# A minibinder against prefoldin subunit 2

Target, prefoldin subunit 2 from Ochrophyta: MVDEASPDQQAVIQKYKQLESQCRQFVTKISELELERNEHDLVVRTLTPLSPTRKAFRLVGGVLVERTVASVLPSVQENRSNIQSVLENLQKMLDAKTGEMKEWKAKHNIKTQEEAQAEERRMQQQRGLEGPSEVA

Starting binder, 65 residues: MTAAERWRERQKAEFARIGREHPDAEIFLFGAEIPGLSPEENAEVKEAAEDLLREFEEIRRERLQ

The predicted pose of the binder on its target:
Amino acid sequence: MVDEASPDQQAVIQKYKQLESQCRQFVTKISELELERNEHDLVVRTLTPLSPTRKAFRLVGGVLVERTVASVLPSVQENRSNIQSVLENLQKMLDAKTGEMKEWKAKHNIKTQEEAQAEERRMQQQRGLEGPSEVA
Amino acid sequence: MTAAERWRERQKAEFARIGREHPDAEIFLFGAEIPGLSPEENAEVKEAAEDLLREFEEIRRERLQ
């Protein structure tokens, strides 16, 4: 066992868990926005074959507003484009946070509970509880 | 009454008017957040709007058969 466990080890583990939680939040938000983007794609497909003058009501700020297909399609496409831009930014942030999490884990030799238990068993064996393995 | 219940009562007549005046119209709920409401309040309003839309579409489908 390396005797580098300090009073700060709990804080190091807590920051790792915070980084991991932040990554999960990014993944969740990305998934939500991908669904919203796909819904906008479906609306575009639904509206494209319709007459440009056909009524298409939108709920804006809690109020139904009369629009036409011709007016709604550009708005939906612009929203889709904005969602795509946000998705690209979130992916960059997720990649950066994931890298930060991995660097923190490596810098502080953070082990999972399973990894720590396996390392502790090896240290006990190295104290001479058993010599070299000899199988009969 | 909750904000969503007040919203639903106010909007029910509007959905019915649209069904009478524009039976072939489409209604879209995307981007429906109301400024000034909490995220929870907006989720409740969105759920109420989805219920009204479902009712509207059922009535429209029956009329178009």
């Amino acid at each position: 066992m390396v005797d580098e466990a300090s009073p700060d080890q709990q804080a190091v583990i807590q920051k790792y868990k915070q980084l991991e939680s932040q990554c999960r939040q990014f993944v969740t938000k990305i998934s939500e926005l991908e669904l919203e983007r796909n819904e906008h794609d479906l609306v575009v497909r639904t509206l494209t074959p319709l007459s440009p003058t056909r009524k298409a009501f939108r709920l804006v700020g809690g109020v139904l507003v009369e629009r036409t297909v011709a007016s709604v399609l550009p708005s939906v496409q612009e929203n889709r484009s904005n969602i795509q831009s946000v998705l690209e930014n979130l992916q960059k942030m997720l990649d950066a946070k994931t890298g930060e999490m991995k660097e923190w884990k490596a810098k502080h030799n953070i082990k999972t509970q399973e990894e720590a238990q396996a390392e502790e068993r090896r240290m006990q064996q190295q104290r001479g509880l058993e010599g070299p393995s000899e199988v009969a | 009454m909750t904000a969503a219940e007040r919203w639903r009562e106010r909007q029910k007549a509007e959905f019915a008017r649209i069904g009478r005046e524009h039976p072939d119209a489409e209604i879209f709920l995307f981007g429906a957040e109301i400024p000034g409401l909490s995220p929870e309040e907006n989720a409740e309003v969105k759920e109420a709007a989805e219920d009204l839309l479902r009712e509207f579409e059922e009535i429209r489908r029956e009329r178009l058969q």

The site centred on the target strands carrying K55 to L59 and V63 to L64, joined by a turn containing G61 and G62. Beside them lay a helical surface bearing H40, V43 and L47. The binder paired a short strand with the target backbone, laid its first helix across target F57, L59 and L64, and reached the helical surface with F28 and F30.

All structures and outcomes described here were computed, and none was measured in an experiment. Each step altered the working design, meaning the best binder so far, and was judged against it.

## Step 1: A49→V

The model indicated that A49→V weakened the interface. In the binder's second helix, A49 had only grazed target L59, and the valine variant could not be placed reliably. A branched side chain may have been too bulky here, though no contacts were available to show it. Alanine stayed.

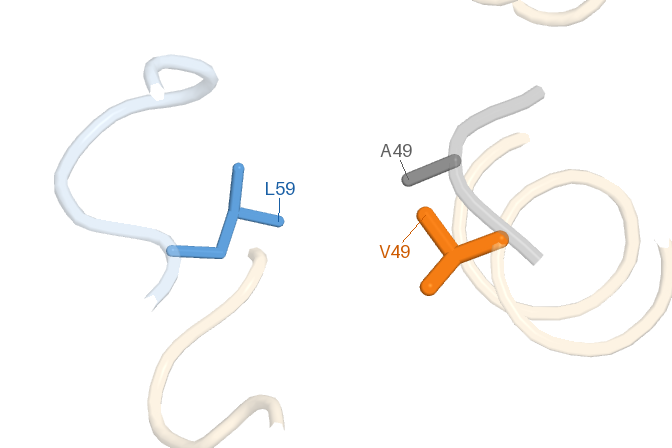
A49→V beside target L59, with the old side chain in gray, the new in orange and the target in blue. Dashes in these pictures mark polar contacts in a single prediction; the text goes by what most predictions agree on, which may be fewer bonds.

## Step 2: F15→L

The predicted affinity of the F15→L variant fell below that of the working design. F15, in the first helix, had rested against target L64, whereas leucine gave no dependable binding arrangement. The smaller side chain probably filled this space less well, and phenylalanine was retained.

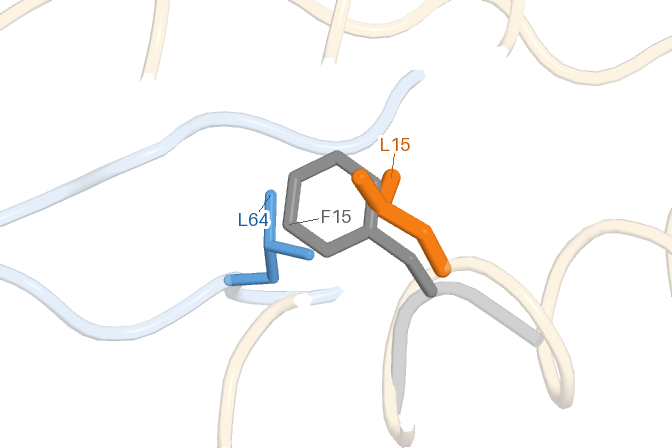
F15→L beside target L64.

## Step 3: I34→T

Under I34→T, interaction with the target was predicted to be disfavoured. Binder loop residue I34 had covered target G61 and G62, and the variant's position was uncertain. Glycines leave their backbone open to close packing, which the shorter, more polar threonine may have supplied poorly. Isoleucine was kept.

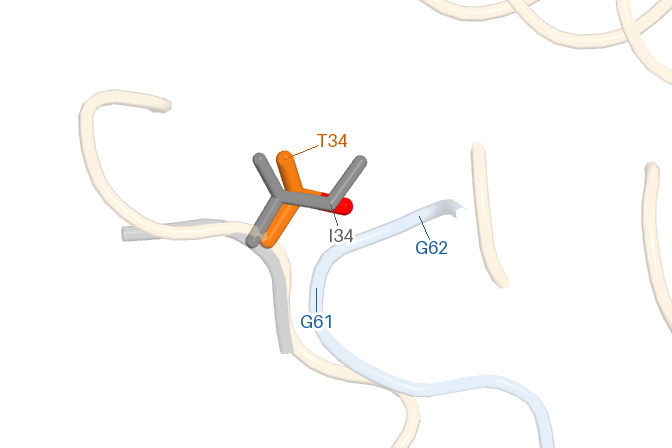
I34→T, laid onto the earlier design's pose, with target G61 and G62.

## Step 4: A25→R

All told, the A25→R variant was expected to bind far more weakly and was discarded. A25, just before the binder's strand, had nestled against target K55 and F57. No reliable complex emerged with arginine, which plausibly crowded this spot and brought positive charge near the lysine.

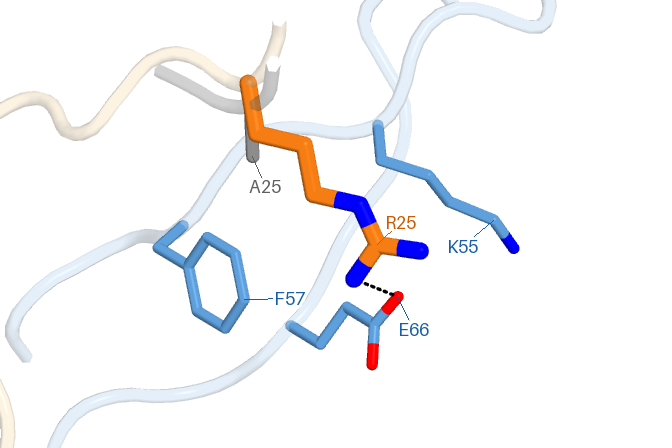
A25→R with target K55, F57 and E66.

## Step 5: E26→R

In the model, E26→R left the interface about as strong as before. Both residues made backbone hydrogen bonds from the binder's strand to target K55 and F57. Such pairing needs no particular side-chain charge, which probably explained the tolerance. The working design kept glutamate.

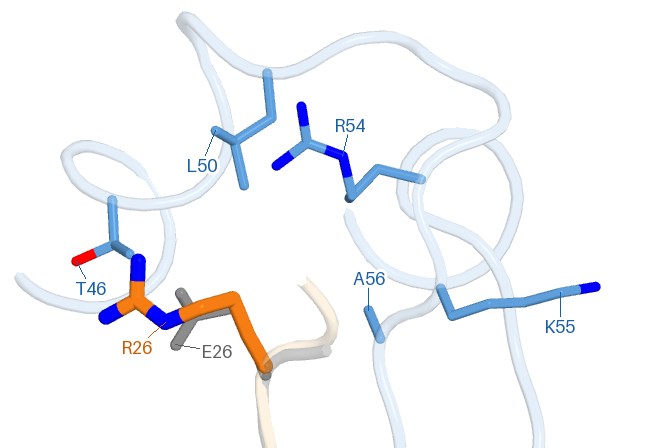
E26→R with target T46, L50, R54, K55 and A56.

## Step 6: F28→I

Computed affinity rose with F28→I, and this variant became the working design. Isoleucine preserved the strand's backbone bonds to target F57 and L59 and its packing against V43 and L47, while exchanging contact with A56 for R58. Its β-branched shape favours strands and may have fitted between the target's helix and strand better than a ring.

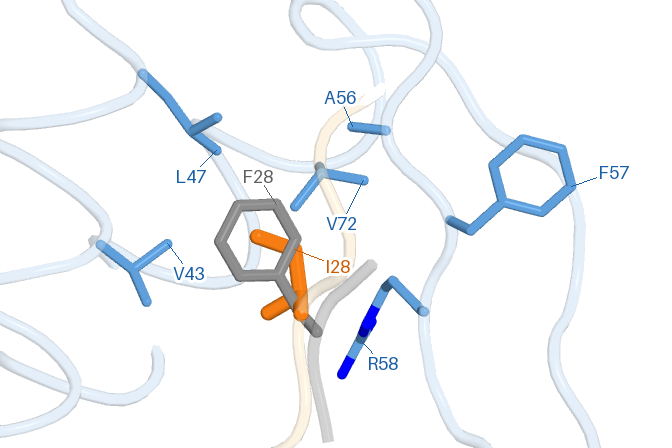
F28→I among target V43, L47, A56, F57, R58 and V72.

## Step 7: H22→Y

Under H22→Y, the modelled interaction was essentially unaffected. Tyrosine lay against target K55 and F57, as histidine had from the same binder loop. The larger ring apparently added little, and histidine remained.

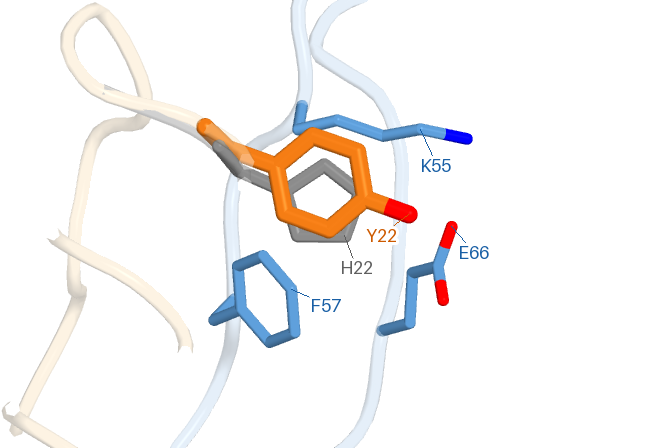
H22→Y with target K55, F57 and E66.

## Step 8: W7→F

Overall, the W7→F variant was predicted to bind more strongly and was carried forward. Phenylalanine, in the first helix, still touched target L59 and G62 but lacked tryptophan's hydrogen bond to the G62 backbone.

Binder Q11 now met target G62 and hydrogen-bonded to the L64 backbone, and binder H22 bonded to target K55. Binder I28 and F30 lost contact with target R58 and V43, respectively. The smaller ring may have let the helix settle into a position that outweighed these losses.

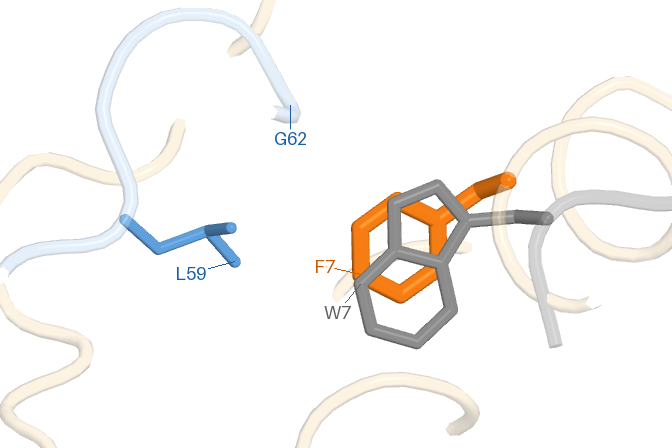
W7→F beside target L59 and G62.

## Step 9: F7→L and E33→P

The model found that F7→L with E33→P weakened the interface, so neither was kept. L7 reached target G62 but not L59, and proline lost the faint contact of loop residue E33 with target G61. Binder Q11 lost its hold on target G62 and L64, and binder E14 also left L64. Gains elsewhere, including a salt bridge from D24 to target R54, did not compensate. A looser first helix was a plausible cause, but the substitutions were not separated.

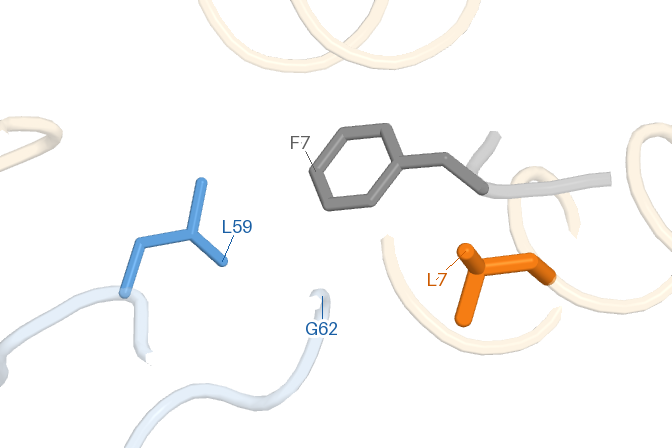
F7→L beside target L59 and G62.

## Step 10: F15→Y and F30→H

With F15→Y and F30→H, predicted affinity sank far below the working design, which stood unchanged. Y15 still touched target L64, but binder Q11 lost its contacts. In the loop after the strand, F30 had spanned target H40, R58, S75, V76 and N79; histidine kept only H40 and V76, hydrogen-bonding to the former. Added polarity at either packed position could have been costly.

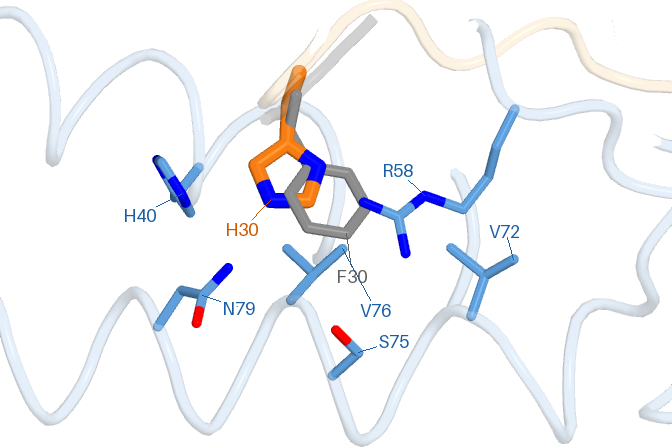
F30→H among target H40, R58, V72, S75, V76 and N79.

## Step 11: A49→G

Under A49→G, binding was computed to be disfavoured, and alanine stayed. The light contact with target L59 vanished, binder F7 and Q11 left target G62, and Q11 lost its bond to target L64, although binder E26 and F30 gained contacts. Since valine also fared worse, alanine probably offered a useful combination of small size and helix stability.

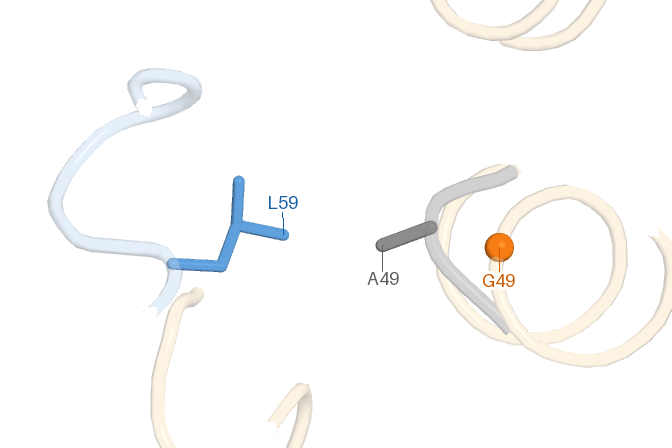
A49→G beside target L59.

## Step 12: H22→Q and F30→L

Taken together, H22→Q and F30→L were predicted to tighten binding, and both entered the working design. Q22 kept the hydrogen bond to target K55 and contact with F57, but no longer packed against the lysine. L30 nestled among target E39, H40, V43 and V76, with its backbone bonded to R58. Binder I28 regained target R58, while binder I18 left target L64. Leucine may have suited the helical surface better, although neither substitution could be credited alone.

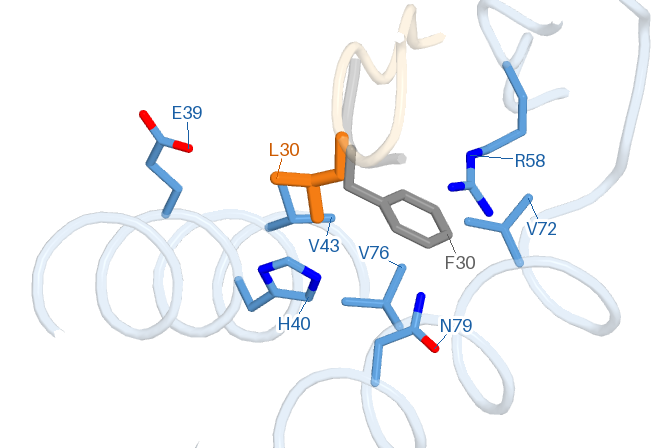
F30→L among target E39, H40, V43, R58, V72, V76 and N79.

## Step 13: Q11→I and I27→Y

According to the model, Q11→I with I27→Y greatly weakened the interface, and the pair was dropped. I11 scarcely reached target G62, and its side chain could not replace glutamine's hydrogen bond to the L64 backbone. On the strand, Y27 touched target F57 as well as L64, and binder E26 gained a salt bridge to target R54. The lost bond, the bulky ring or both may have outweighed these additions.

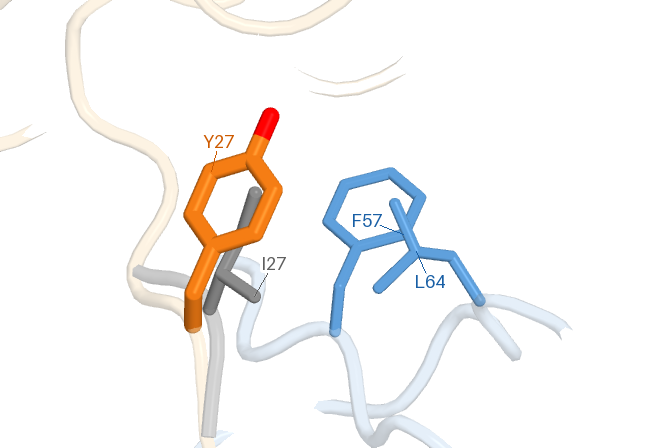
I27→Y beside target F57 and L64.

## Step 14: E14→L and Q22→D

The expected affinity of the variant with E14→L and Q22→D dropped far below the working design, and it was set aside. E14 had leaned on target L64 from the first helix, while Q22 engaged target K55 and F57. The variant had no trustworthy placement, leaving the cause unresolved. Aspartate may have been too short, or its charge unwelcome beside the aromatic ring.

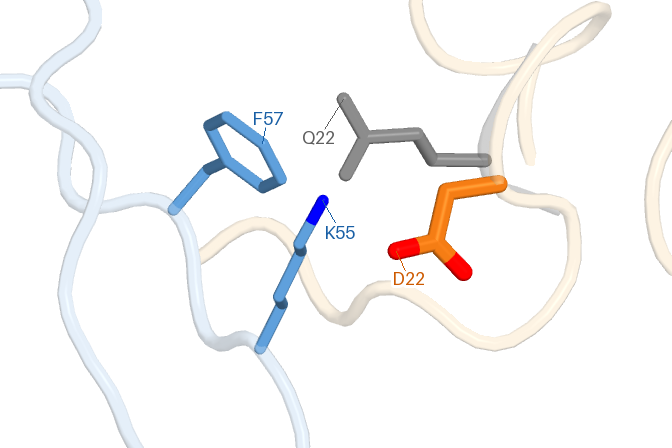
Q22→D beside target K55 and F57.

## Step 15: F15→L

Under F15→L, interaction was predicted to be strongly disfavoured in this background, so F15 remained. Leucine still met target L64, but binder I27 lost that contact and Q22 lost its bond to target K55. Binder Q11 traded packing on target G62 for a hydrogen bond, and binder E26 gained contacts. Together with step 2, this suggested that the ring supported the surrounding interface.

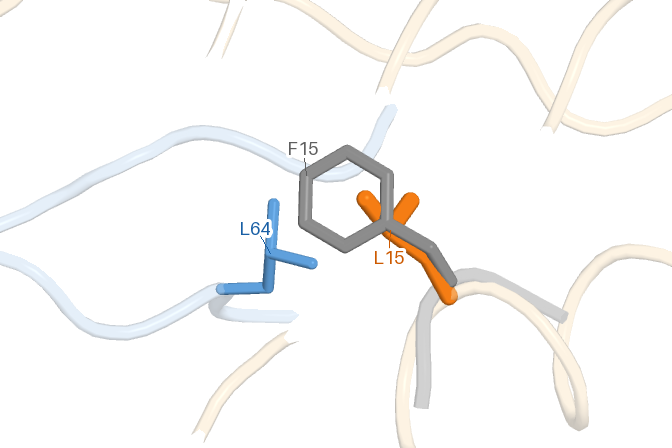
F15→L next to target L64.

## Step 16: E26→L

On balance, the E26→L variant was modelled to bind about equally well, and glutamate was retained. Backbone pairing with target K55 and F57 persisted as side-chain contact shifted from target L47 and L50 to L50 and R54. Binder I28 lost its contact with target L47 and its bond to L59, without evident cost. As with arginine, the backbone at position 26 seemed to matter most.

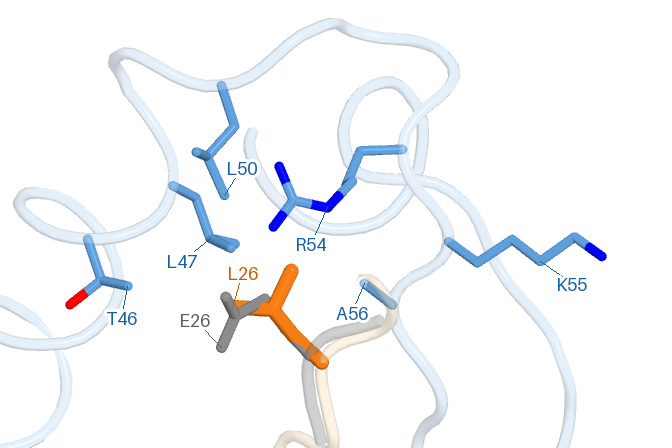
E26→L with target T46, L47, L50, R54, K55 and A56.

## Step 17: I28→Y

The model indicated that I28→Y weakened the interface, and isoleucine stayed. Tyrosine added contacts with target A56, F57 and V72 but lost L47 and the backbone bond to L59. Phenylalanine had also ranked below isoleucine, suggesting that aromatic bulk fitted this position less well.

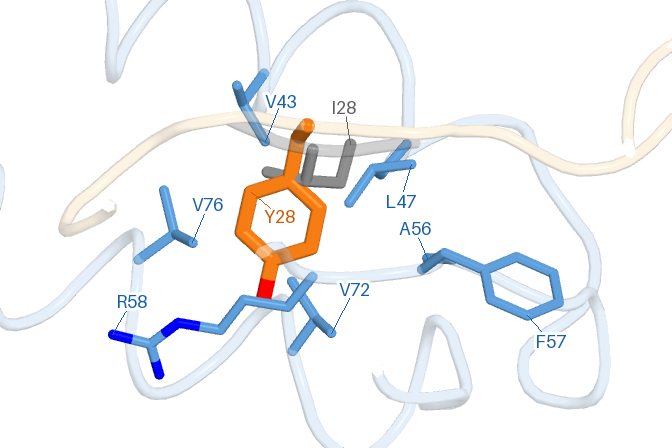
I28→Y among target V43, L47, A56, F57, R58, V72 and V76.

## The resulting design

The best design came from step 12. It carried W7→F, H22→Q, F28→I and F30→L, and ranked far above the start, with a confidently predicted interface.

Final binder: MTAAERFRERQKAEFARIGREQPDAEIILLGAEIPGLSPEENAEVKEAAEDLLREFEEIRRERLQ

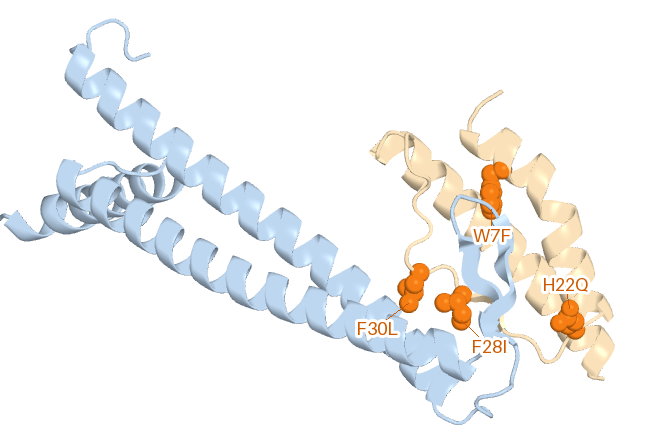
The final complex, with the target pale blue, the binder pale orange and side chains that differ from the start as orange spheres.

## What the predictions favoured

The favoured binder paired the backbone of positions 26 and 28 with target K55, F57 and L59. Position 26 tolerated acidic, basic and nonpolar side chains, whereas 28 preferred isoleucine to a ring. The first helix did best with phenylalanines at 7 and 15 and a glutamine at 11 bonding to the target's L64 backbone. Neutral, hydrogen-bonding Q22 and aliphatic L30 were favoured as a pair, alongside alanines at 25 and 49 and a nonpolar I34 over the target's glycine turn.

The predictions argued against arginine at 25, leucine at 15, threonine at 34, and valine or glycine at 49. Paired substitutions cautioned, less conclusively, against more polar rings at 15 and 30, aspartate at 22, and isoleucine at 11 with tyrosine at 27. Close fit that preserved hydrogen bonding to the target backbone generally fared better than added bulk.